Nanobody mutations against a DUF294 domain-containing protein

The target was the DUF294 domain-containing protein of Insolitispirillum peregrinum: MSNRNPSLDGLMRNYGWAVHDFQRLANSVSLLVASLETFDDLVAPNFYTDVDTLVNLRPTSPAARRLLDEMSDEDRLTLRKLKKTRDDLMYRFFLDNKINADASAVPSAVLEKLGTAQREIDAGNAVLNRLYQALAAQV

The starting nanobody, numbered sequentially along its chain, was: QVQLVESGGGLVQPGRSLRLSCAASGYNVEDYIMAWYRQAPGKQRELVASIDIFGRRKYADSVKGRFTISRDNGKNTVYLQMNSLKPEDTAVYYCNVWGYDYWGQGTQVTVSS

All structures and binding outcomes here were predicted by a model, not measured.

I33Q was predicted to be deleterious relative to the starting design, the first reference. Ile33, in the nanobody's CDR1, had rested against the target's Leu31 and Ala34, and with glutamine the model found no reliable pose. A polar amide was probably a poor match for this nonpolar patch of helix.

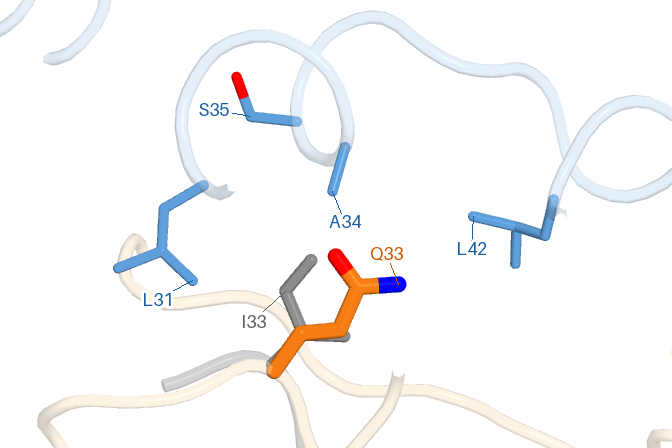
I33Q beside the target's Leu31, Ala34, Ser35 and Leu42, with the old side chain in gray, the new one in orange and target residues in blue. In every panel, a dashed line is a polar contact in that particular model; the text follows the consensus of the predictions, so the two can differ.

F54E was predicted to impair binding. Phe54 in CDR2 had nestled among the target's Leu32, Ser35, Tyr132, Leu135, Ala136 and Val139, whereas the glutamate mutant could not be placed with confidence. The likely cost was putting a charge into a largely hydrophobic site.

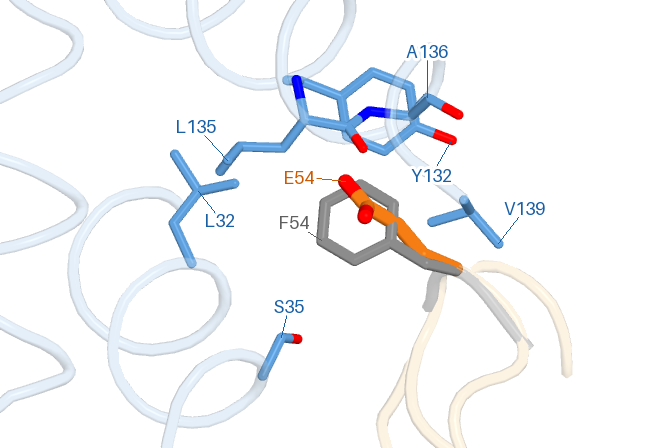
F54E, laid onto the reference pose, with target residues Leu32, Ser35, Tyr132, Leu135, Ala136 and Val139.

The CDR2 mutant D52N/K58I was less likely to bind, by the model. Asp52 had lain against the target's Ser35, while Lys58 had hydrogen-bonded to the Ser35 backbone and contacted Thr38 and Phe39. The mutant's pose was uncertain. Isoleucine's side chain cannot donate that bond, which may have mattered, but the two effects could not be separated.

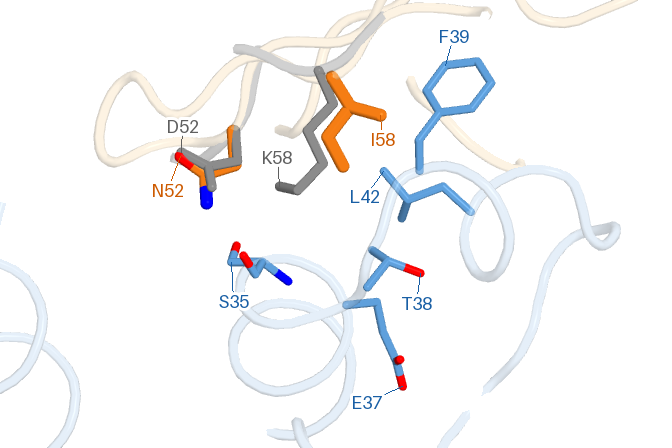
D52N/K58I, laid onto the reference pose, with target residues Ser35, Glu37, Thr38, Phe39 and Leu42.

R57P was predicted to be beneficial and became the reference. Neither arginine nor proline at this CDR2 position made lasting contact with the target, so contacts did not explain the gain. Proline restricts the backbone and may have steadied the loop between its interacting neighbors.

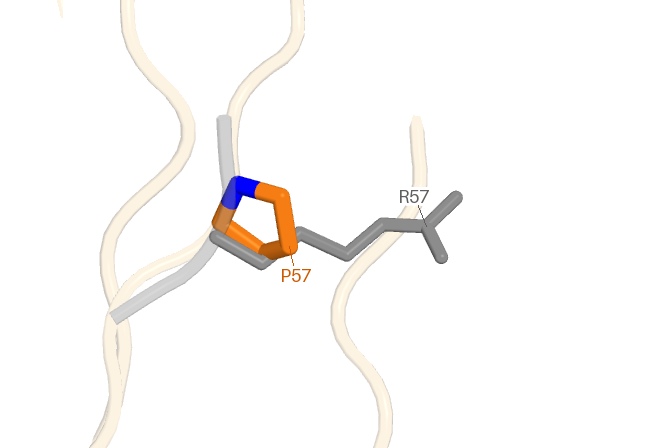
R57P, with no target residue near enough to be drawn.

For F54L/W98S, the model predicted greatly impaired binding. Besides exchanging the Phe54 ring for a smaller hydrophobic group, it removed Trp98 of CDR3, which had covered the target's Ala34, Leu42 and Pro45 and hydrogen-bonded to the Leu42 backbone. No dependable pose emerged. Serine seemed too small to replace that surface, although this mutant alone could not assign the loss.

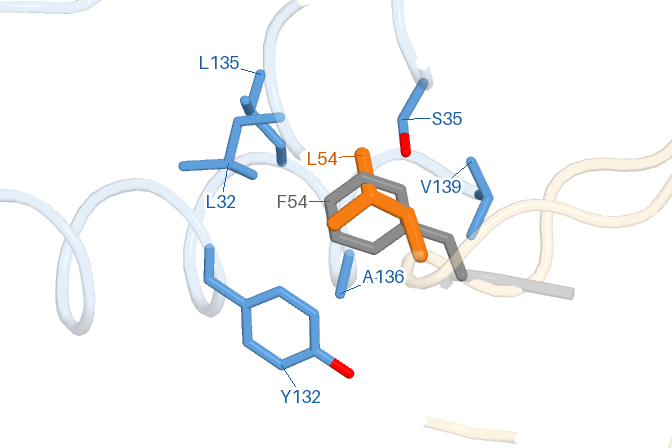
The F54L mutation among target residues Leu32, Ser35, Tyr132, Leu135, Ala136 and Val139.

D31S/S50A was predicted to improve binding, and both mutations entered the reference. Before and after, nanobody position 31 in CDR1 only grazed the target's Leu31, and position 50 in CDR2 only grazed Leu42. Removing a charge or a hydroxyl near these leucines may have helped, but the contacts showed no clear cause.

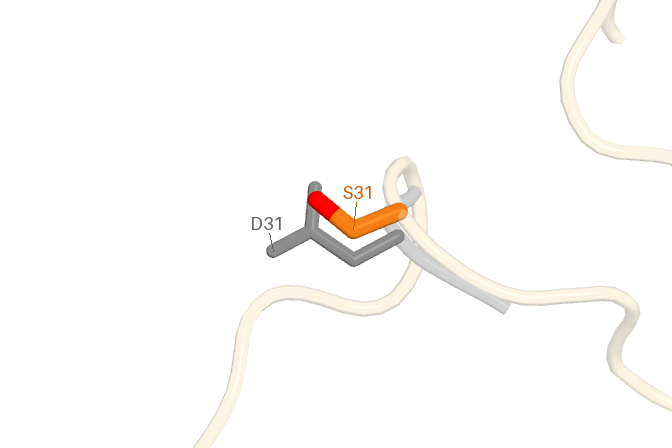
The D31S mutation, with no target residue close enough to appear.

S31T/W98Y was predicted to be neutral and was not kept. Threonine brushed the target's Leu31 as serine had. Tyr98 retained tryptophan's hydrogen bond to the Leu42 backbone and its packing against Leu42 and Phe47, but lost Ala34 and Pro45. The nanobody's Ile53 meanwhile gained contact with Ser35. Another aromatic hydrogen-bond donor apparently sufficed at position 98.

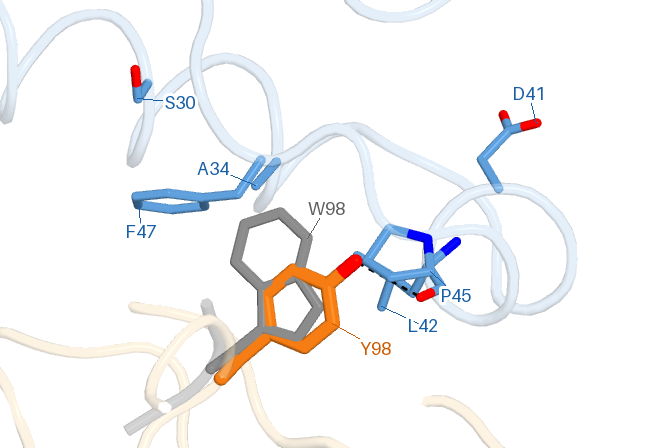
The W98Y mutation with target residues Ser30, Ala34, Asp41, Leu42, Pro45 and Phe47.

A50S, a reversion, was predicted to be deleterious. Either side chain made only marginal contact with the target's Leu42, but with serine the nanobody's Ile33 lost its packing against Leu31. This isolated a preference for alanine, perhaps because a hydroxyl was poorly accommodated at this nonpolar edge.

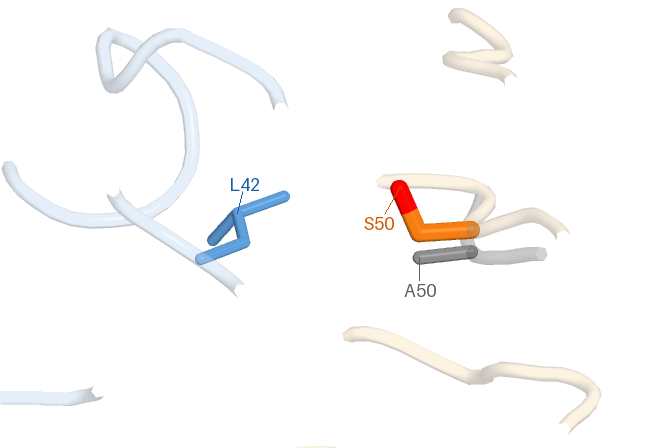
A50S next to the target's Leu42.

With I33E, the nanobody was far less likely to bind, by the model. Isoleucine's contacts with the target's Leu31 and Ala34 gave way to an unresolved pose. Taken with the glutamine mutant, this suggested that the patch disfavored polar groups, especially a carboxylate that would be costly to strip of water.

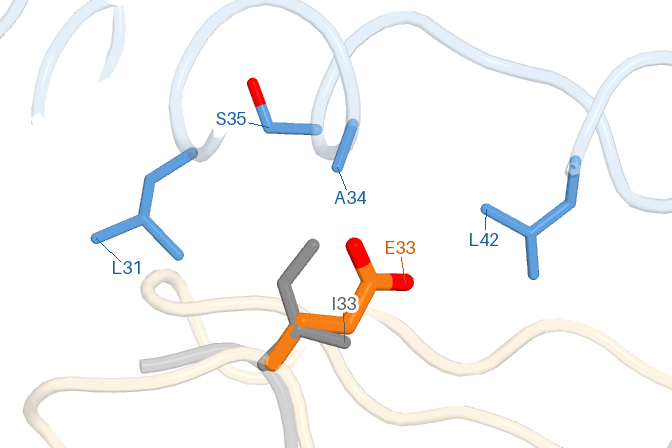
I33E with target residues Leu31, Ala34, Ser35 and Leu42.

K58F was predicted to be strongly deleterious. Lysine had both leaned on the target's Phe39 and hydrogen-bonded to the Ser35 backbone, and the mutant had no convincing pose. Both hydrophobic replacements at position 58 had now fared poorly, suggesting that lysine's flexible chain and polar tip mattered more than added nonpolar surface.

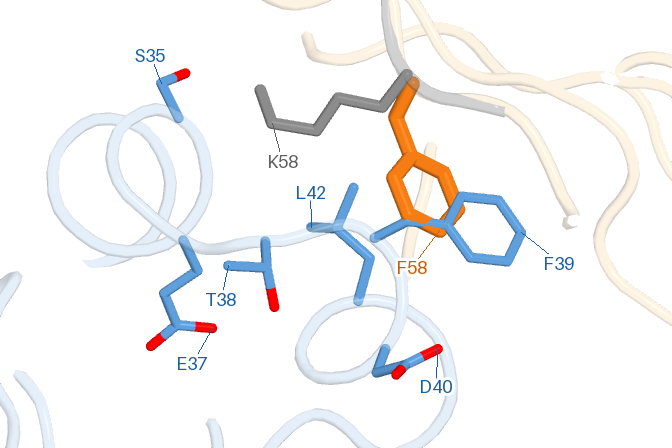
K58F, laid onto the reference pose, with target residues Ser35, Glu37, Thr38, Phe39, Asp40 and Leu42.

The model predicted that S31N/D52S would impair binding. Asn31 stayed at the fringe of the target's Leu31, and Ser52 touched Ser35 as aspartate had. Nearby, the nanobody's Arg56 lost a hydrogen bond to the Ser35 backbone, while Ile53 gained packing against Ser35 and Lys58 gained a bond to the Glu37 backbone. Asp52 may have helped organize CDR2, though it was never changed alone.

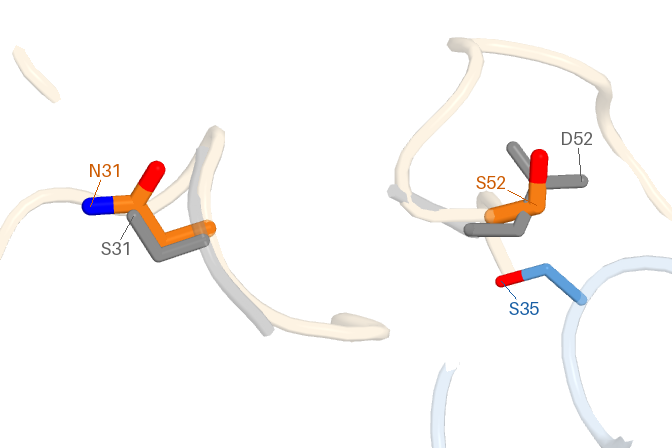
S31N/D52S with the target's Ser35.

F54M left the nanobody less likely to bind, by the model. Methionine kept the target's Tyr132, Leu135 and Ala136 but lost Leu32, Ser35 and Val139, and the nanobody's Arg56 again lost its bond to Ser35. A slender, flexible side chain apparently filled this site incompletely, despite being hydrophobic.

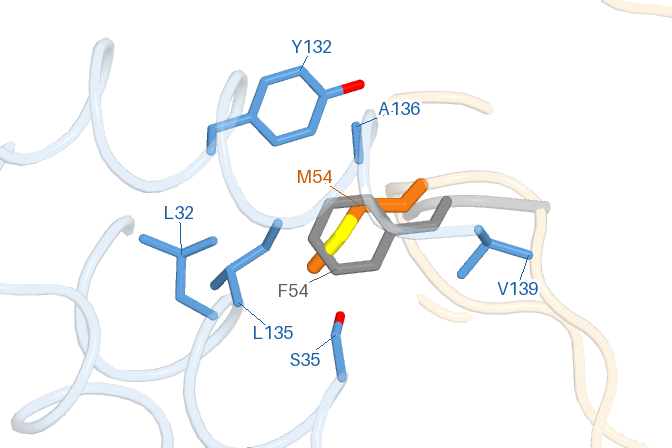
F54M among target residues Leu32, Ser35, Tyr132, Leu135, Ala136 and Val139.

I33M/R56K was predicted to be beneficial and was adopted as the reference. Met33 kept the target's Ala34 and exchanged Leu31 for Leu42. Lys56 still rested on Val139 but lacked arginine's bond to the Ser35 backbone, and Trp98 lost contact with Phe47. Methionine's longer nonpolar reach might have outweighed these losses, but neither mutation could be credited separately.

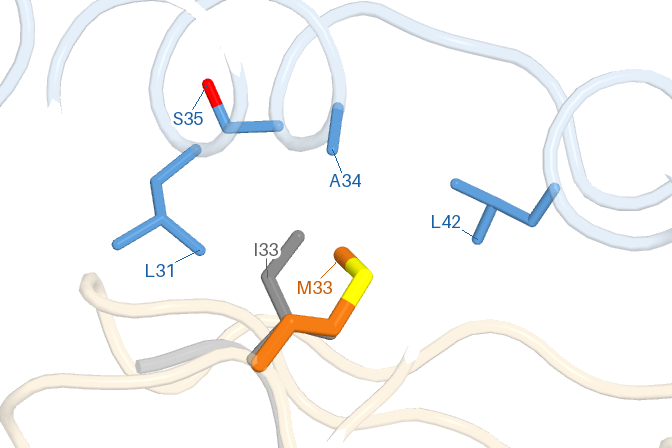
The I33M mutation with target residues Leu31, Ala34, Ser35 and Leu42.

Y32F/M33F was predicted to impair binding severely. Tyr32 in CDR1 had skimmed the target's Asn27 and Leu31, and Phe32 skimmed only Asn27. Phe33 met Ala34 and Leu42 just as methionine had, and the nanobody's Lys58 gained contact with Leu42. These small shifts did not account for so large a decline. A rigid ring at position 33 or the missing hydroxyl at 32 could have been responsible.

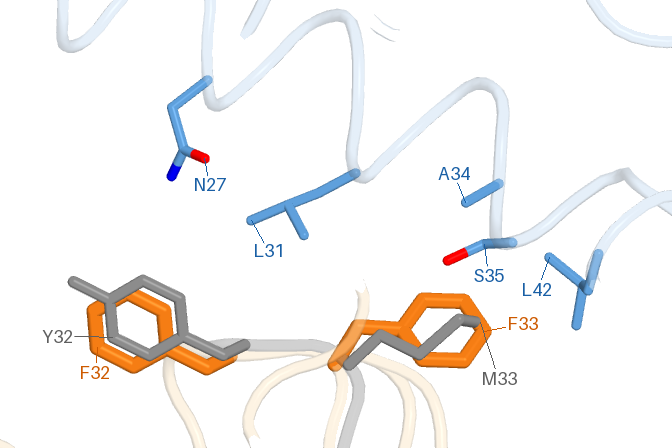
Y32F/M33F with target residues Asn27, Leu31, Ala34, Ser35 and Leu42.

F54L on its own was predicted to be neutral, leaving the reference unchanged. Leucine preserved phenylalanine's contacts except for the target's Leu32, which the nanobody's Ile53 picked up, and Lys56 gained a hydrogen bond to the Ser35 backbone. A branched hydrophobic side chain therefore seemed adequate. This pointed to W98S as the main liability in F54L/W98S, although the reference had changed in between.

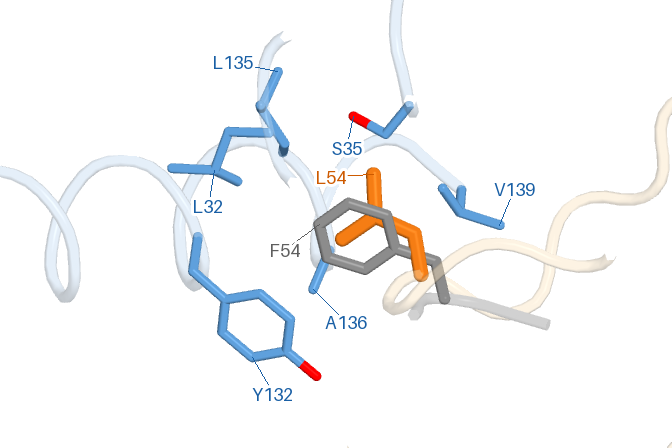
F54L among target residues Leu32, Ser35, Tyr132, Leu135, Ala136 and Val139.

The best design carried D31S/I33M/S50A/R56K/R57P. By the model, it was far more likely to bind than the starting nanobody, with moderate confidence in its interface. Its sequence was: QVQLVESGGGLVQPGRSLRLSCAASGYNVESYMMAWYRQAPGKQRELVAAIDIFGKPKYADSVKGRFTISRDNGKNTVYLQMNSLKPEDTAVYYCNVWGYDYWGQGTQVTVSS

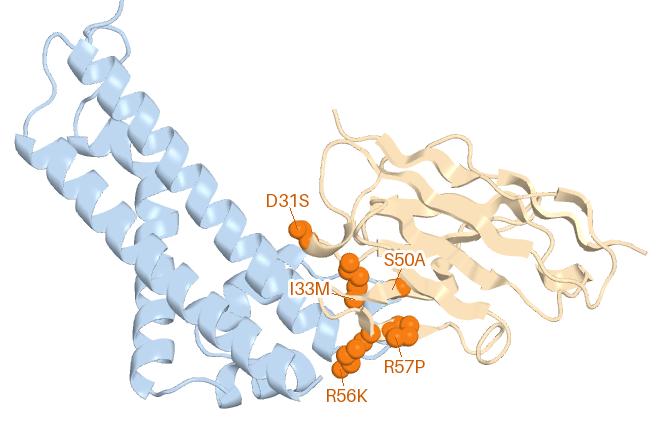
The final complex, with the target in pale blue, the nanobody in pale orange and side chains that differ from the start as orange spheres.

Overall, the predictions favored hydrophobic coverage of the target's helices, combined with hydrogen bonds to its backbone. Nanobody position 54 needed phenylalanine or leucine to span Ser35, Tyr132, Leu135, Ala136 and Val139, flanked by Ile53 and Lys56. Position 98 suited tryptophan or tyrosine, able both to pack against Leu42 and to bond to its backbone. Position 33 suited isoleucine or methionine against Ala34. Lys58 was favored for reaching the Ser35 backbone while lying on Phe39, which the untested framework residues Leu47 and Ala60 also covered. The model further preferred alanine at 50 and proline at 57 and, less certainly, aspartate at 52.

The predictions argued against glutamine or glutamate at 33, glutamate or methionine at 54, serine at 50 and hydrophobic replacements for Lys58. Serine at 98 and the phenylalanine pair at 32 and 33 also looked unfavorable, though that evidence came only from double mutants.